# A helical minibinder against a Stackebrandtia methyltransferase

The starting design is a 90-residue minibinder that lays its first helix across a type 12 methyltransferase from Stackebrandtia, with its second helix alongside.

Target sequence: MSNDGFVWSAEASDLAKAAQSDGEFYRLMAAELLRPDDRLAVDFGCGGGGMALALRDRAAETGQATRVVGLDAHEEVFTTVAADNPDLGFAVASFEDSPEQLRAAAGGAPDLVWARGALHHADDEQVALRTLAEVLADGGVIALAEGGTTAACLPNYLGIGKPGLDKRLNAAADEAARRRMADLKPMPYGWLTGLRNAGFIDVTTRNILFDKPAPLEGADLDHVLRKFAKQIEWSEDLLSPEDLECWRRLLDPDDPVWLGLRDDLFYLAAQSVHIGRKP

Starting design: MKKLEDMTEEDFEDSLFMVKQLVRAAEHGLKMIESGDKGAKEFVSGVLKKMKEQREESPVFLELGNEEFIENYKKMLEAIEIFEEYLKKQ

This is the structural model for those sequences.
């Protein structure tokens, strides 16, 4: 909190940023990141184009002439959004491509690069950051949505087993994911340090809350139950026999303790966004 | 209200998972009704509530023509009717 002119108001809750969906998250970040003079913005690892769409829509809202391009290594992931949005650019690109190839794919040196969950797949994360530093225009901004928290979705104690079932499952699922990615070269430091090592300045981390209070209903409940089922399949050899038995019961619709009948599930997670500027 | 173009593959997979779970729960509730289980009314009421919520969220995915989804969704709708009739008589 700054002492210089900051005024705490009755609307202090407006200072907290929260989202209830990926779309809302992308809209929040596009509004924060897109600058009036930006000419080219890139969604790197664009997938289905969620952030590319949000950046395009933000540029239209403000009346600015910003081109938006989605890049992904897998053309199939953006085929539909490209067909539905001919005003957006899309191209195949990989973090393994040279800076020159990436600029060609983007149609120039971007003023803004966004990447969510993409860079941790690079063979060498620090090299990927240095590549993106070369790709950006001078004065450009990079924003990396990486890390944060896994979702907390359960009360600490459910009346069976030991408290903390959700936390222990998340830890097991994280270990299972690391085993699958064992051939990659993870940085022995966080993204803020990686950005500094790549020459970015004014580096900072934002944390955006994903907040869905109890009771979870409809699609939110569907998602959380399926998330648990997937995490169990992925990591069952990393769970204690006691925890695994509890999870079998919690995910069994024939069991009186089945999670689908509870009204005290929620979704609480944070997405970290690491931001830096190219001098 | 919901349009398929606004849905992701993950949204569909989540919906299919839950519909299948609810069909299993409904099959259990039917067995409880048939056996006269004293807990049937409470269990059936809980499952019915969840199936009705799912009926509000999932129909958009019928447009995909996925046979597994269609089969399970139809079973869920049948169970809703059976559970509503059962509860009226209680």
């Amino acid at each position: 909190m700054s002492n210089d002119g900051f005024v705490w108001s009755a609307e202090a809750s407006d200072l907290a940023k929260a989202a209830q969906s990926d779309g809302e998250f992308y809209r929040l970040m596009a509004a924060e990141l897109l600058r009036p003079d930006d000419r080219l913005a890139v969604d790197f690892g664009c997938g289905g184009g969620g952030m590319a769409l949000a950046l395009r829509d933000r540029a239209a809202e403000t009346g600015q002439a910003t081109r938006v391009v989605g890049l992904d290594a897998h053309e199939e992931v953006f085929t539909t959004v490209a067909a539905d949005n001919p005003d957006l650019g899309f191209a195949v690109a990989s973090f393994e491509d040279s800076p020159e190839q990436l600029r060609a794919a983007a149609g120039g040196a971007p003023d803004l690069v966004w990447a969510r969950g993409a860079l941790h797949h690079a063979d060498d994360e620090q090299v990927a950051l240095r590549t993106l530093a070369e790709v950006l225009a001078d004065g450009g901004v990079i924003a990396l949505a990486e890390g944060g928290t896994t979702a907390a979705c359960l009360p600490n104690y459910l009346g069976i087993g030991k408290p903390g079932l959700d936390k222990r499952l998340n830890a097991a699922a994280d270990e299972a994911a690391r085993r699958r990615m064992a051939d990659l070269k993870p940085m022995p430091y966080g993204w803020l340090t990686g950005l500094r090592n790549a020459g970015f300045i004014d580096v900072t981390t934002r944390n955006i809350l994903f907040d869905k209070p109890a009771p979870l209903e409809g699609a939110d409940l569907d998602h959380v139950l399926r998330k648990f089922a997937k995490q169990i399949e992925w990591s069952e050899d990393l769970l204690s026999p006691e925890d695994l038995e509890c999870w079998r019961r919690l995910l069994d619709p024939d069991d009186p303790v089945w999670l689908g009948l509870r009204d005290d599930l929620f979704y609480l997670a944070a997405q970290s966004v690491h931001i830096g500027r190219k001098p | 209200m919901k349009k398929l173009e606004d849905m992701t593959e993950e949204d569909f997979e989540d919906s299919l998972f839950m519909v299948k779970q609810l069909v299993r729960a409904a099959e259990h509730g039917l067995k409880m009704i048939e056996s006269g289980d004293k807990g049937a009314k409470e269990f059936v009421s809980g499952v019915l509530k969840k199936m009705k919520e799912q009926r509000e969220e999932s129909p958009v995915f019928l447009e995909l023509g996925n046979e597994e989804f269609i089969e399970n969704y139809k079973k869920m709708l049948e169970a809703i009717e059976i559970f509503e009739e059962y509860l009226k008589k209680q």

In the binder's first helix, Glu13 and Asp14 form salt bridges with target Arg226, while Phe17, Met18 and Leu22 cover a hydrophobic patch around target Leu225 and Trp258. Further along, the helix meets the target loop carrying Asp252, Pro253 and Asp254. The second helix spans the surface from target Leu261 to Gly218.

All structures and binding effects here are computed, not measured, and may be mistaken. Each mutant is made from the best design so far, the working design, and compared with it.

## The first helix and its neighbours

Under K2F with M18W, predicted binding is far worse. Binder Lys2, in a loop, only grazes target Ala219, whereas Met18 nestles among target Leu221, Asp222, Leu225 and Trp258. The mutant has no reliable placement on the target. An indole may be too bulky for the methionine's niche, though the two substitutions cannot be separated.

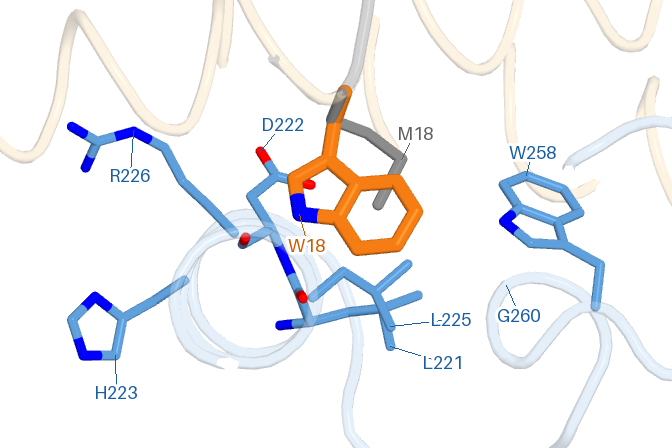
M18W laid onto the earlier design's pose, with the old side chain gray, the new one orange and target residues, including Leu221, Leu225 and Trp258, blue. Dashes in these pictures mark polar contacts in a single prediction; the text follows the consensus of the predictions, so the two can differ.

If Q21P is introduced, binding is expected to weaken sharply. Binder Gln21 hydrogen-bonds to the backbone of target Leu251 and leans against Pro253; with proline, no convincing complex emerges. Proline cannot donate that bond and tends to disrupt helices, so either effect could be responsible.

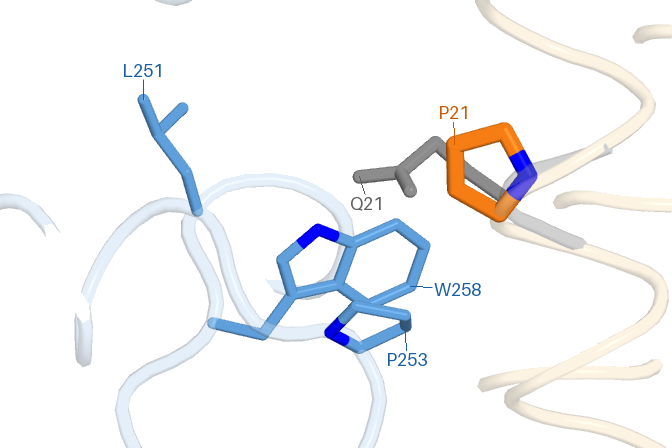
Q21P laid onto the earlier pose, beside target Leu251, Pro253 and Trp258.

The predicted effect of A25I on affinity is strongly detrimental. Binder Ala25 rests its methyl group on target Pro253, and the isoleucine mutant cannot be placed with confidence. The helix probably passes too close to the loop to admit a larger, branched side chain.

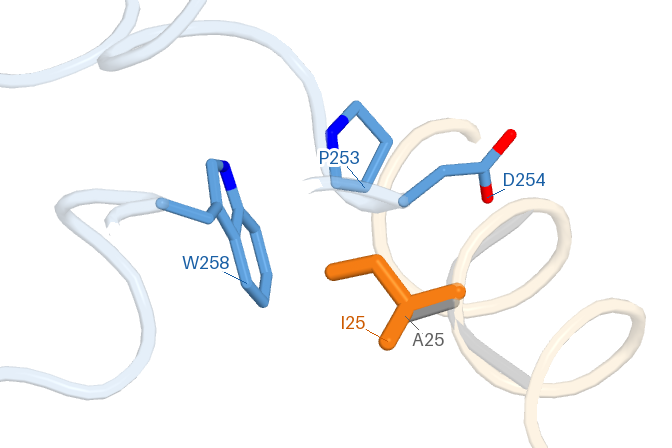
A25I laid onto the earlier pose, facing target Pro253, Asp254 and Trp258.

Under M18Q, modelled binding is much poorer. Glutamine is about as long as methionine, but it would bring a polar amide among target Leu221, Leu225 and Trp258, and no dependable bound arrangement is found. This suggests that the site needs hydrophobic character as well as a suitable size.

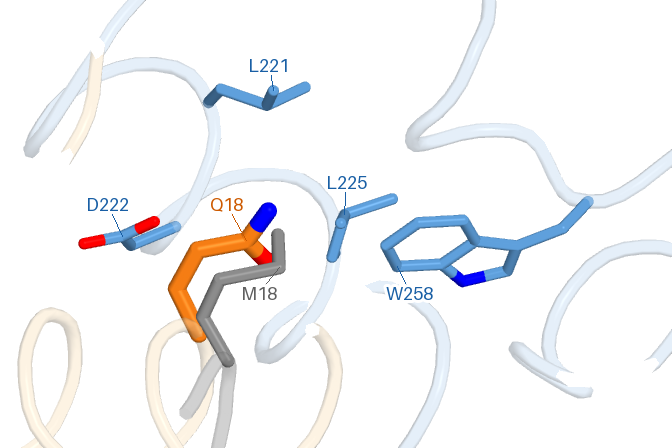
M18Q with target Leu221, Asp222, Leu225 and Trp258.

If the binder takes D14F, predicted binding falls steeply. Binder Asp14 lies against target Asp222 and His223, hydrogen-bonding to the histidine and pairing with Arg226. The mutant's position is unresolved, but a phenyl ring could supply neither polar interaction, which plausibly explains the loss.

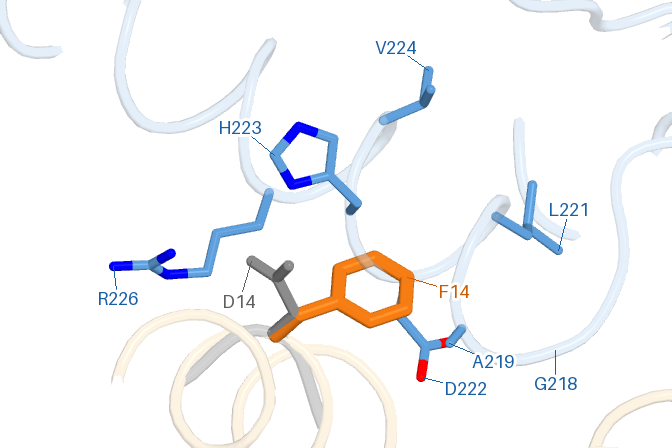
D14F laid onto the earlier pose, near target Asp222, His223 and Arg226.

The computed effect of A25L is severely detrimental. In place of the alanine's close fit against target Pro253, there is again no well-defined complex. Leucine suits helices and lacks isoleucine's beta branch, so bulk is the likelier shared problem.

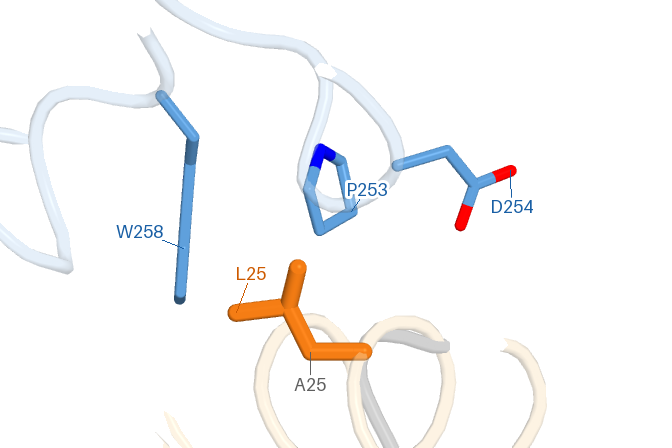
A25L laid onto the earlier pose, next to target Pro253, Asp254 and Trp258.

Under F17W with G46E, binding is predicted to be worse. Binder Phe17 lies over target Leu225, Arg226 and Ala229, and Gly46, in the second helix, just brushes target Leu261. How the mutant would sit is uncertain. The larger ring may fit poorly, or the new carboxylate may be unwelcome beside a leucine.

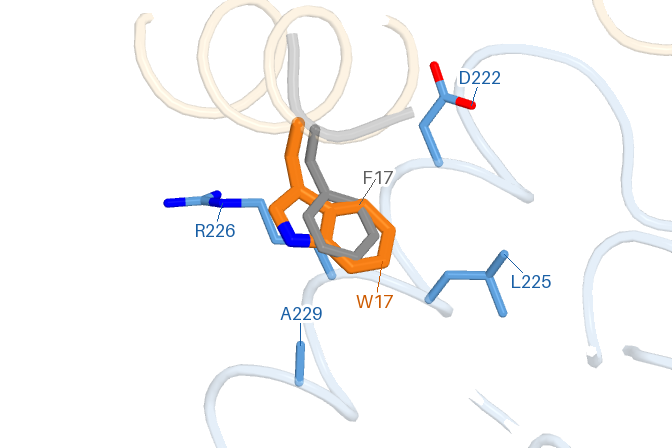
F17W with target Asp222, Leu225, Arg226 and Ala229.

If E13A and A25V are introduced together, binding is expected to weaken greatly. Alanine cannot keep binder Glu13's salt bridge with target Arg226, and valine adds bulk against target Pro253. No trustworthy placement results. This agrees with crowding at position 25, although the missing charge could also contribute.

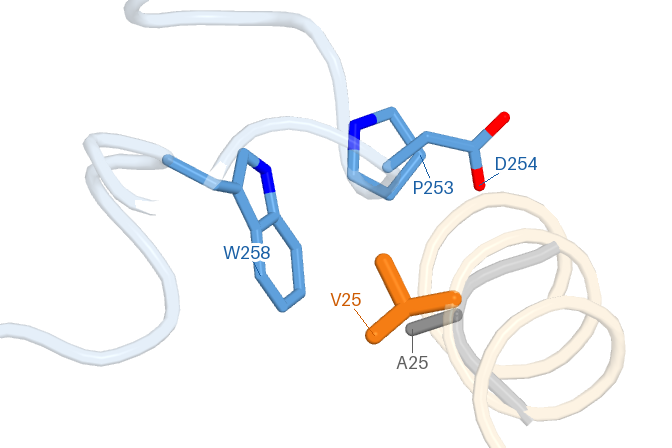
A25V laid onto the earlier pose, with target Pro253, Asp254 and Trp258.

The modelled effect of R24F with Q54K is heavily detrimental. Binder Arg24 forms salt bridges with target Asp252 and Asp254, and binder Gln54 hydrogen-bonds to target Asp222. The mutant's contacts cannot be read reliably. Removing a cation from beside an acidic loop is a plausible cause, but Q54K may share the blame. The starting sequence remains the working design.

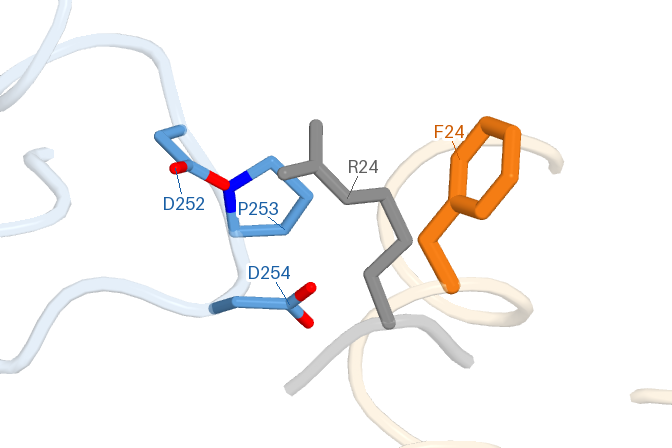
R24F beside target Asp252, Pro253 and Asp254.

## The second helix and the surface beside it

Under E53Q, predicted binding is better. Binder Glu53 holds a negative charge close to target Glu217, while the neutral glutamine makes only glancing contact there. The gain most likely comes from relieving repulsion with little change in shape. E53Q enters the working design.

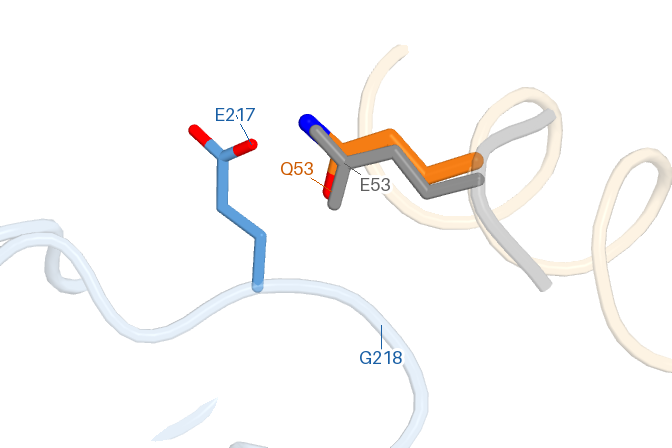
E53Q near target Glu217 and Gly218.

If Q21K and F43W are introduced, binding is expected to improve greatly. Binder Lys21 does what the glutamine does in the working design, hydrogen-bonding to the backbone of target Leu251 and touching Pro253 and Trp258. Binder Phe43 reaches only target Leu261, whereas tryptophan extends to Pro253 and Asp255 as well.

Elsewhere, binder Glu10 gains a salt bridge with target Lys230, binder Arg24 recovers its starting one with target Asp254, and binder Val47 meets target Leu261. The broader indole is an attractive explanation, but lysine's charge may also suit this acidic region, and neither is tested alone. Both are carried forward.

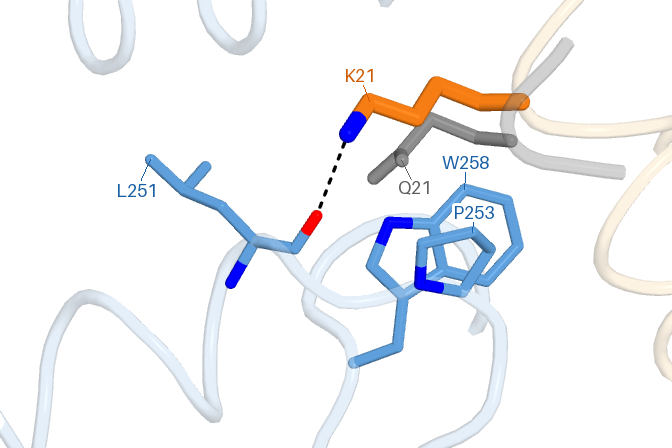
Q21K with target Leu251, Pro253 and Trp258.

The predicted effect of E42D with E57H is beneficial. Binder position 42 makes no lasting target contact with either side chain. At position 57, glutamate simply rests on target Gly218; histidine keeps that contact, adds Ala219, and hydrogen-bonds to the Ala219 backbone and to Asp222. Binder Ala25 also settles back onto target Pro253. The contacts point to the histidine without isolating it, and both substitutions join the working design.

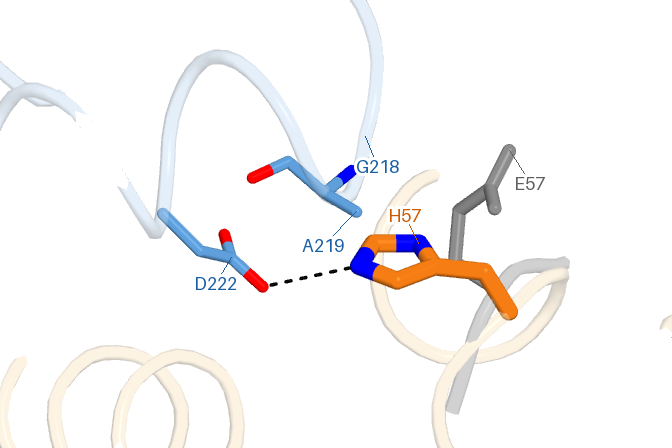
E57H with target Gly218, Ala219 and Asp222.

## The binder's N-terminal loop and the interface rim

Under T8S, computed binding is essentially unaffected. Neither threonine nor serine at this binder loop position engages the target consistently, so losing a methyl group probably matters little. The working design keeps Thr8.

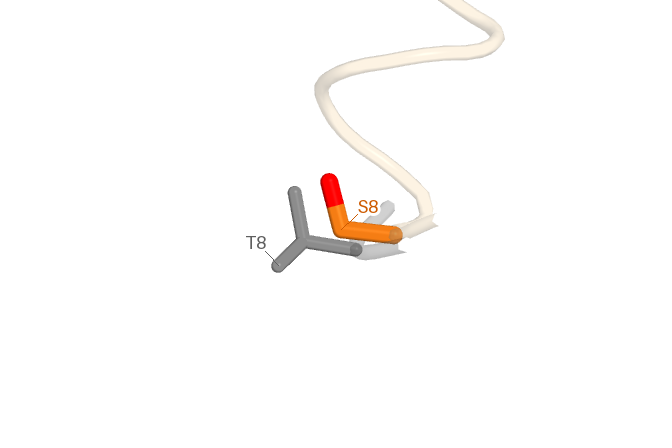
T8S, with no target residue close enough to be drawn.

If R24K is introduced, predicted binding becomes far weaker. The lysine still lies against target Pro253 and Asp254, but the arginine's salt bridges to Asp252 and Asp254 are gone. Binder Lys21 and Val47 also lose touch with target Trp258 and Leu261, respectively, while binder Asp14 and Trp43 gain contact with target Arg226 and Asp254. Positive charge alone seems insufficient: spanning the aspartates probably takes arginine's reach and broad guanidinium group. Arg24 stays.

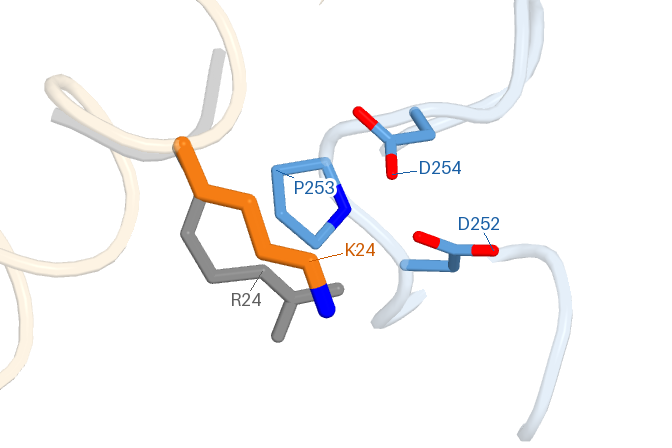
R24K facing target Asp252, Pro253 and Asp254.

The expected effect of L22I with H57N is strongly detrimental. Binder Leu22 sits against target Trp258, which isoleucine scarcely reaches. Binder Asn57 preserves the histidine's contacts, including the hydrogen bonds to target Ala219 and Asp222. Suspicion therefore falls on poorer packing by the beta-branched isoleucine, though a cost from H57N cannot be excluded. Neither is kept.

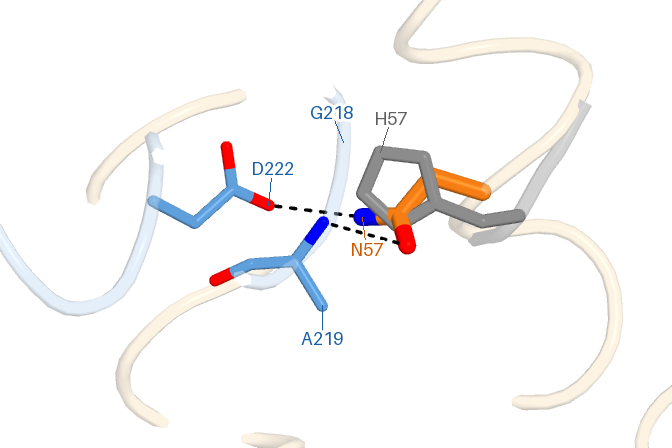
H57N with target Gly218, Ala219 and Asp222.

## The whole interface

The best design carries Q21K, E42D, F43W, E53Q and E57H. It is predicted to bind far better than the start, and its interface is modelled with confidence. In this complex, binder Lys49 and Lys50 also form salt bridges with target Asp263.

Final design: MKKLEDMTEEDFEDSLFMVKKLVRAAEHGLKMIESGDKGAKDWVSGVLKKMKQQREHSPVFLELGNEEFIENYKKMLEAIEIFEEYLKKQ

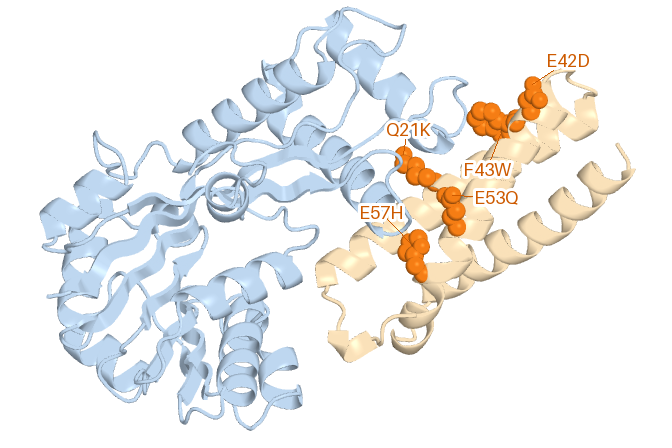
The final complex, with the target pale blue, the binder pale orange and side chains that differ from the start as orange spheres.

For this target, the predictions favor a hydrophobic centre of binder Phe17, Met18 and Leu22 over target Leu225 and Trp258, with a small alanine at binder position 25 against target Pro253. Polar anchors flank it: binder Asp14 for target His223 and Arg226, a hydrogen-bond donor at position 21 for the target Leu251 backbone, and arginine at position 24 for the acidic loop.

On the binder's second helix, they favor neutral glutamine at 53 and, on the evidence of paired substitutions, a broad aromatic at 43 and a hydrogen-bonding histidine at 57. They argue against bulk at 25, proline at 21, a polar side chain at 18, an aromatic at 14, lysine in place of Arg24, and negative charge beside target Glu217.